The binder in this tutorial covers a mostly helical face of its target, along with the edge of a neighbouring strand. That surface mixes hydrophobic side chains with polar and charged ones, many of them acidic. The target is a type II toxin-antitoxin system RelE/ParE family toxin from Verrucomicrobiaceae, possibly just one domain of it, and the binder is a 119-residue nanobody. Structures and outcomes alike are computed rather than measured, so every effect on binding is a judgement drawn from a predicted interface.

Target sequence: MNEIVVLAGADTDMLRKFAELDEHSPEVADRFERDLHEALELISRHPQIGFGHLYPPYRKWSLRGWNMAIFYQPSGSRCFIHAVLDMRQAPEALQAILQARTHP

Starting nanobody: QVQLQESGGGLVQAGGSLRLSCAASGTIFDSDAMGWYRQAPGKQREWVAGITSYGVTAYADFVKGRFTISRDNAKNTVFLQMNSLKPEDTAVYYCNRFFGLLGGGALPWGKGTQVTVSS

Residues are numbered sequentially along each chain, not by an antibody scheme. At the start, the binder's CDR2 loop lies over target A8, D11, T12 and L15, and framework residue W47 rests on target F18, A19 and D22. From CDR3, F99 reaches target M14, F18, F32, E33 and L36. Every substitution is in the binder, and each variant is compared with the parent, the best design so far.

## Variant 1: Y54N

What happens when Y54N replaces a CDR2 tyrosine with a small amide?

Result: The variant ranks better and becomes the parent. The tyrosine ring leaned on target A8, whereas asparagine only grazes A8 and T12. Lighter contact does not itself explain a gain, but a compact polar group may sit more easily at this edge of the site.

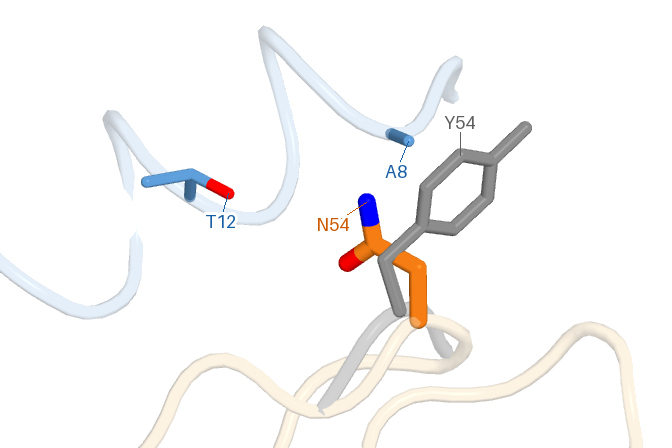
Y54N beside target A8 and T12, with the old side chain in gray, the new one in orange and target residues in blue. Here and below, any dashes link polar atoms that lie close in one sampled model; the discussion ignores those that don't recur across predictions.

## Variant 2: G50L

How does the design respond to G50L, which gives a CDR2 glycine a hydrophobic side chain?

Result: Predicted binding is far weaker, and the parent stays. Glycine just brushed target L15, and with leucine the binder has no reliable placement. Leucine would normally suit a hydrophobic neighbour, so the likely problem is lack of room.

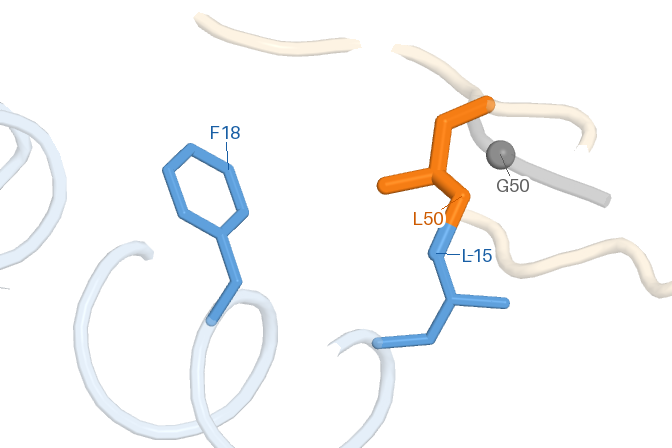
G50L with target L15 and F18.

## Variant 3: S31G+A33Y+I51H

What follows from S31G+A33Y+I51H, two substitutions in CDR1 and one in CDR2?

Result: This variant scores far below the parent and is dropped. Binder S31 and A33 lightly touched target D11, and I51 lightly touched L15. The new tyrosine spreads across D11, M14 and L15, while G31 and H51 make no lasting contact. The ring may crowd the interface, or the other changes may disturb the loops; their effects cannot be separated.

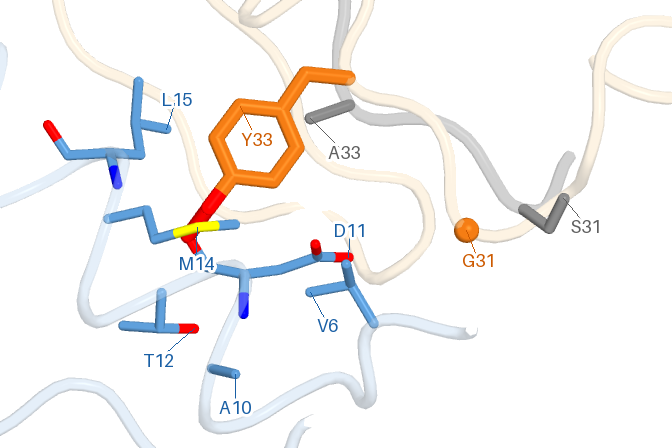
A33Y and S31G near target D11, M14 and L15.

## Variant 4: S53R+T57A

How does CDR2 fare with S53R+T57A, which adds a positive charge and trims a threonine?

Result: It comes out far behind in the prediction, so neither change is kept. Serine 53 only skimmed target D11. Arginine forms a salt bridge with it, hydrogen-bonds to the backbone of target V6 and L7, and lies against L7 and A8. Position 57 grazes target L15 both before and after. These attractive-looking contacts do not account for the loss.

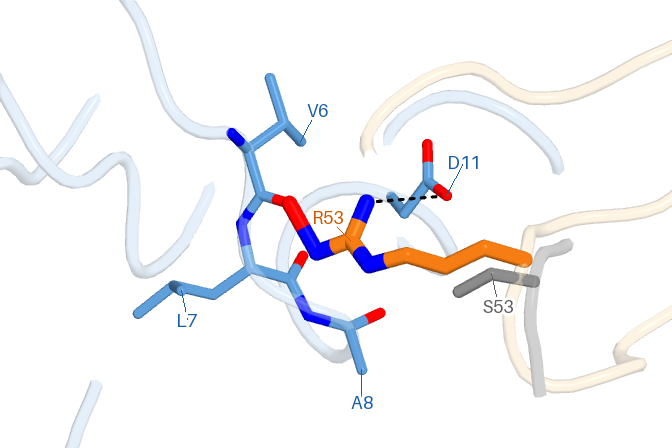
S53R with target V6, L7, A8 and D11.

## Variant 5: L102F

What does L102F do by exchanging a CDR3 leucine for an aromatic ring?

Result: The variant ranks about level with the parent, which remains in place. Leucine nestled among target M14, L36, H37 and L40, but phenylalanine finds no steady partner. Giving up that packing costs little, which suggests that the design does not depend on it.

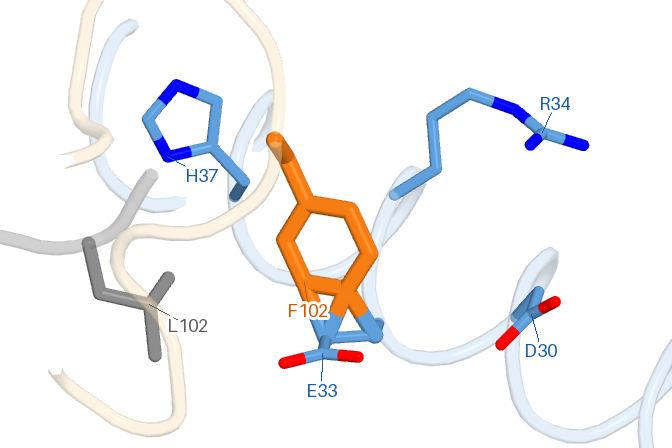
L102F with target D30, E33, R34 and H37, the old binder overlaid on the new pose.

## Variant 6: T52I+L101Y

What is the effect of T52I+L101Y, with an isoleucine in CDR2 and a tyrosine in CDR3?

Result: Predicted binding is weaker, and the pair is set aside. Threonine 52 sat against target D11 and L15; isoleucine keeps both and adds T12, but has no hydroxyl to offer those of its neighbours that are polar. At 101, leucine contacted target H37, while tyrosine lies on V6 and M14. This variant alone cannot show which change is responsible.

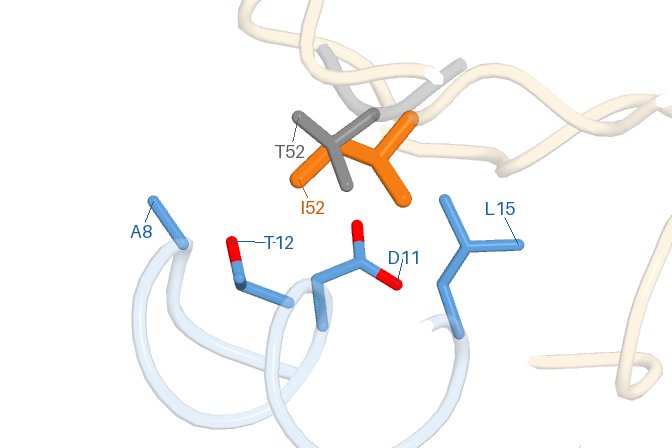
T52I with target A8, D11, T12 and L15.

## Variant 7: T52I

What does T52I do on its own?

Result: It ranks far worse than the parent and is not kept. Isoleucine again adds target T12 to threonine's contacts with D11 and L15. A larger, wholly nonpolar group seems a poor match beside an aspartate and a threonine. Because the previous variant loses less, L101Y appears to soften the damage there.

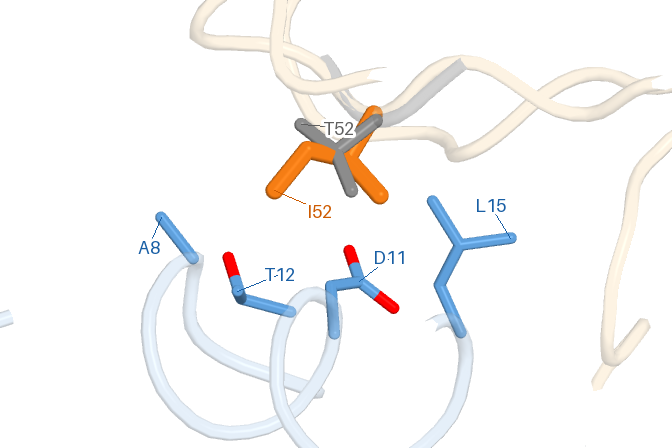
T52I among target A8, D11, T12 and L15.

## Variant 8: I28D+S53R+L102P

How does the binder take I28D+S53R+L102P, one substitution in each CDR?

Result: The combination falls far behind in the prediction, leaving the parent unchanged. Binder I28 had no stable target contact, S53 brushed D11, and L102 lay among M14, L36, H37 and L40. The variant settles into no dependable pose, so its new contacts cannot be read. S53R also appears in variant 4, which makes it a suspect without proving the case.

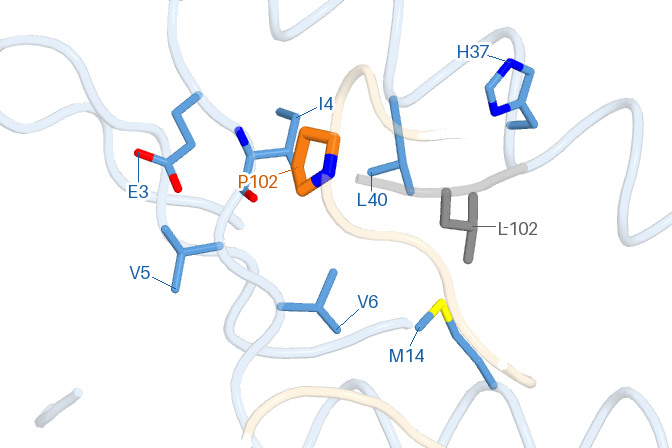
L102P near target I4, V6, M14, H37 and L40, the variant overlaid on the earlier design's pose.

## Variant 9: I28D+F98V+L102P

What comes of I28D+F98V+L102P, with an aspartate in CDR1 and both a valine and a proline in CDR3?

Result: This variant scores above the parent and replaces it, carrying all three substitutions forward. Position 28 stays clear of the target. Phenylalanine 98 touched target L15 and F18, and the smaller valine keeps only F18. Position 102 leaves M14, L36 and H37, holds on to L40, and picks up I4, E41 and S44. Binder S53 also gains a backbone hydrogen bond with target D11.

A slimmer side chain and a stiffer loop may let CDR3 seat differently, though no single change can take the credit. I28D and L102P are evidently acceptable with F98V at 98 and serine at 53.

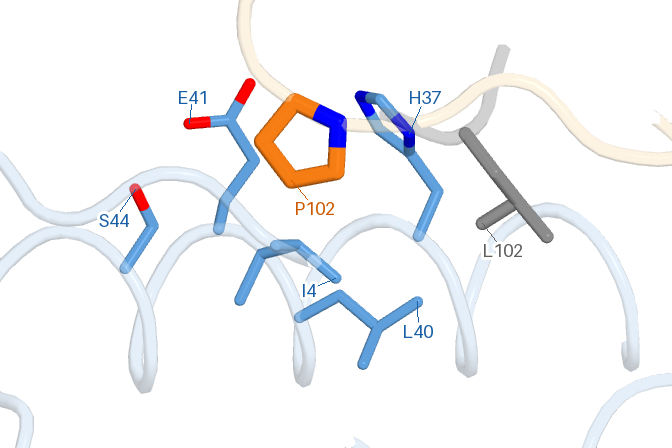
L102P with target I4, H37, L40, E41 and S44, the old binder overlaid on the new pose.

## Variant 10: T52R+A58G

What happens with T52R+A58G, which lengthens one CDR2 side chain and removes another?

Result: The variant scores far below the parent and is discarded. Binder T52 contacted target D11 and L15, and A58 also rested on L15. After the change, no convincing pose emerges. Arginine may be too large despite the nearby negative charge, and glycine gives up a hydrophobic contact; either could matter.

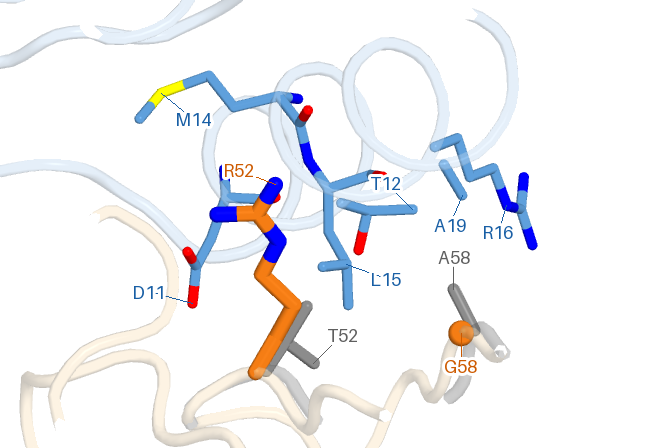
T52R and A58G near target D11, T12, L15 and A19, the variant overlaid on the earlier design's pose.

## Variant 11: V98G

What if V98G shrinks this CDR3 position further?

Result: Predicted binding is much weaker, so valine stays. It pressed against target F18, and with glycine the binder's position becomes uncertain. Position 98 seems to need a side chain, whether to cover F18 or to steady the loop beside binder F99.

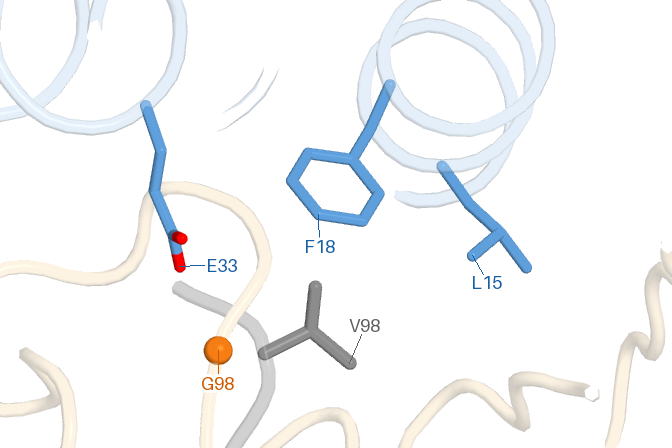
V98G with target L15, F18 and E33.

## Variant 12: A33V+T52S

How does A33V+T52S fare, enlarging a CDR1 residue and shrinking a CDR2 residue?

Result: The pair comes out ahead in the prediction and becomes the parent. Alanine 33 hardly reached target D11, whereas valine sits against D11 and L15. Serine 52 keeps threonine's contact with D11, leaves L15, and hydrogen-bonds to target T12. Binder N54 now bonds to T12 too and settles on A8, while P102 loses target S44.

The changes look complementary, with valine taking over the hydrophobic contact and serine serving the polar one. Neither is tested alone.

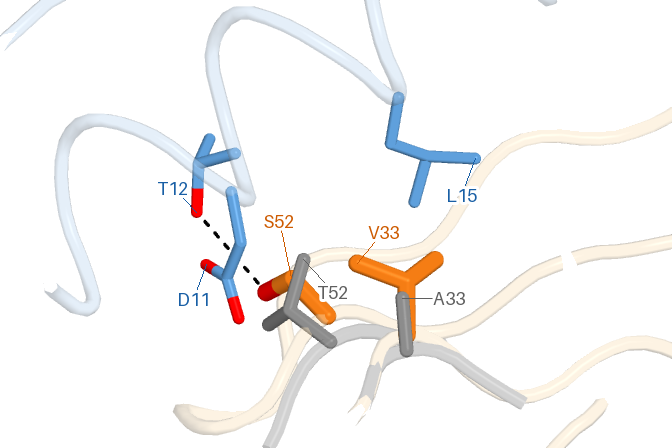
T52S and A33V with target D11, T12 and L15.

## Variant 13: S52T+V98G+P102L

What results from S52T+V98G+P102L, which restores two starting residues and puts glycine at 98?

Result: It ranks far worse, and the parent is retained. Threonine 52 trades serine's bond with target T12 for contact with L15, and glycine 98 lets go of F18. Leucine 102 abandons I4, L40 and E41 for H37, where it also makes a backbone hydrogen bond. Binder S53 loses its bonds to D11, and N54 slips off A8. V98G is costly alone in variant 11, so the reversions need not be to blame.

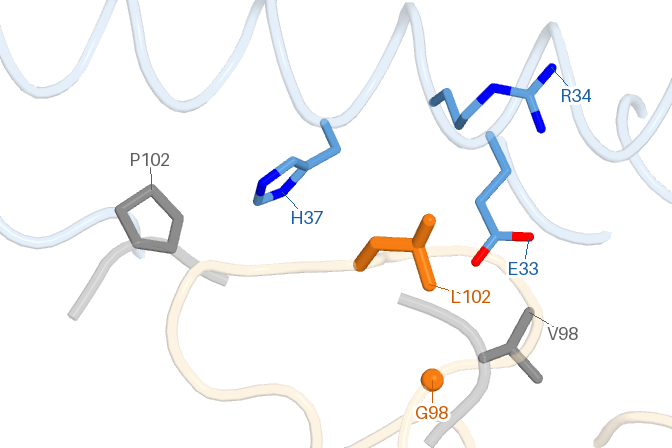
P102L and V98G with target E33, R34 and H37, the old binder overlaid on the new pose.

## Variant 14: S52N+S53L+L101D

What does S52N+S53L+L101D do by replacing adjacent CDR2 serines and adding an acid to CDR3?

Result: The prediction puts this variant far behind, and it goes no further. Asparagine 52 preserves the hydrogen bond to target T12, but leucine 53 cannot reproduce serine's bonding to D11 and loses touch with the target. Position 101, by now resting on target V6, only brushes H37 as aspartate. Binder N54 loses A8 and T12, although G103 gains a backbone bond with E41. The thinning of CDR2's polar network is one plausible cause.

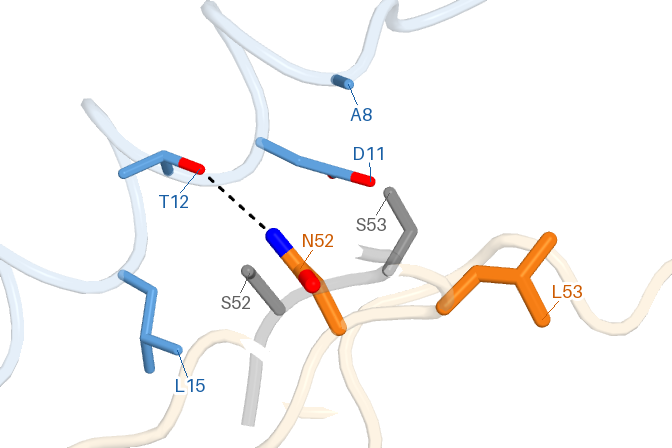
S52N and S53L with target A8, D11, T12 and L15.

## Variant 15: S53R+V98K

How do the positive charges of S53R+V98K, in CDR2 and CDR3, fare against this acidic face?

Result: The variant scores below the parent and is not adopted. Arginine 53 swaps serine's hydrogen bonds with target D11 for a salt bridge, bonds to the V6 backbone and touches A8. Lysine 98 keeps F18 and pairs with E33, and binder P102 regains S44. However, binder S52 loses both D11 and T12. The long arginine may displace its neighbour, at a cost the salt bridges do not repay.

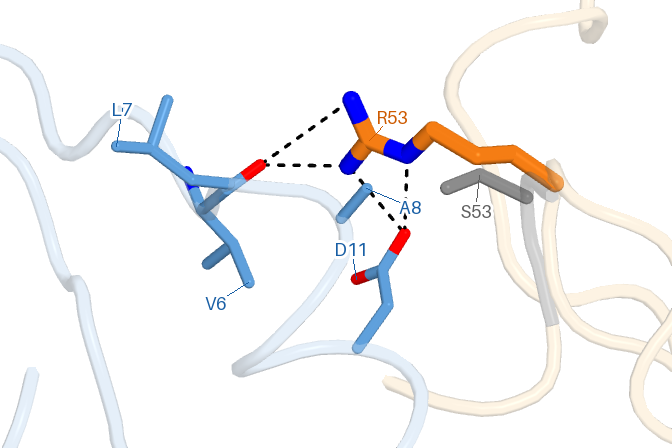
S53R beside target V6, L7, A8 and D11.

## Variant 16: S52D

What happens when S52D puts a carboxylate in place of this CDR2 hydroxyl?

Result: Predicted binding is far weaker, and serine is kept. Aspartate still touches target D11 and hydrogen-bonds to T12, but binder N54 loses its hold on A8 and T12. A negative charge next to D11 is probably unfavorable and may shift the loop.

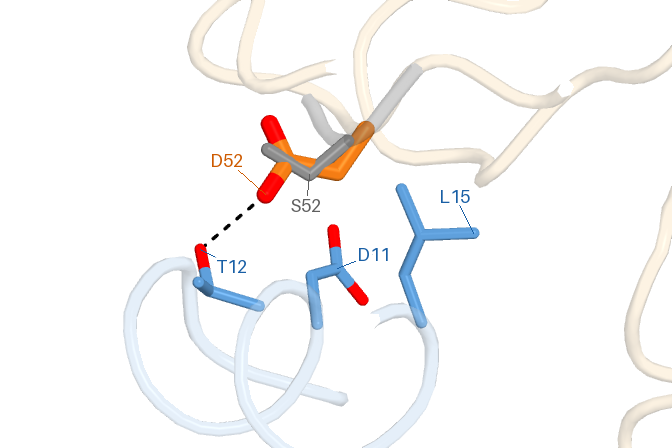
S52D with target D11, T12 and L15.

## What this target wants

The best design is variant 12, which carries I28D+A33V+T52S+Y54N+F98V+L102P. It ranks far better than the starting nanobody, and its interface is predicted with confidence.

Final nanobody: QVQLQESGGGLVQAGGSLRLSCAASGTDFDSDVMGWYRQAPGKQREWVAGISSNGVTAYADFVKGRFTISRDNAKNTVFLQMNSLKPEDTAVYYCNRVFGLPGGGALPWGKGTQVTVSS

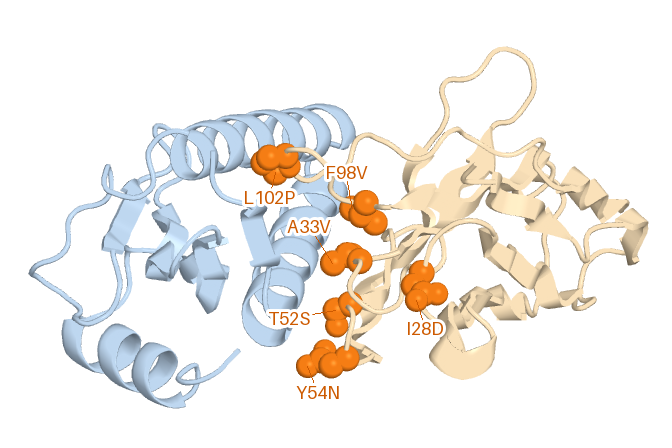
The whole final complex, with the target in pale blue, the binder in pale orange and side chains that differ from the start as orange spheres.

Around target A8, D11 and T12, the predictions favor small, uncharged, polar side chains in CDR2. Binder S53 hydrogen-bonds to D11, while S52 and N54 bond to T12, with V56 alongside.

Over target L15 and F18, they favor compact hydrophobic residues: binder V33 and A58 on L15, and V98 on F18. The large aromatics W47 and F99 cover the wider patch, with F99 spanning target M14, L15, F18, F32, E33 and L36, though neither is ever varied. The rest of CDR3 extends the interface, through backbone bonds from G100 to target E33 and H37, L101 on V6, and P102 on I4, L40 and E41. Binder D61 remains near the like charge of target E23, an untested possible weakness.

The clearest things to avoid, each shown by a single substitution, are leucine at binder position 50, isoleucine or aspartate at 52, and glycine at 98. Every variant with arginine at 53 also ranks worse, although always alongside other changes. On this surface, the predictions favor a close fit of modest side chains over added bulk or extra salt bridges.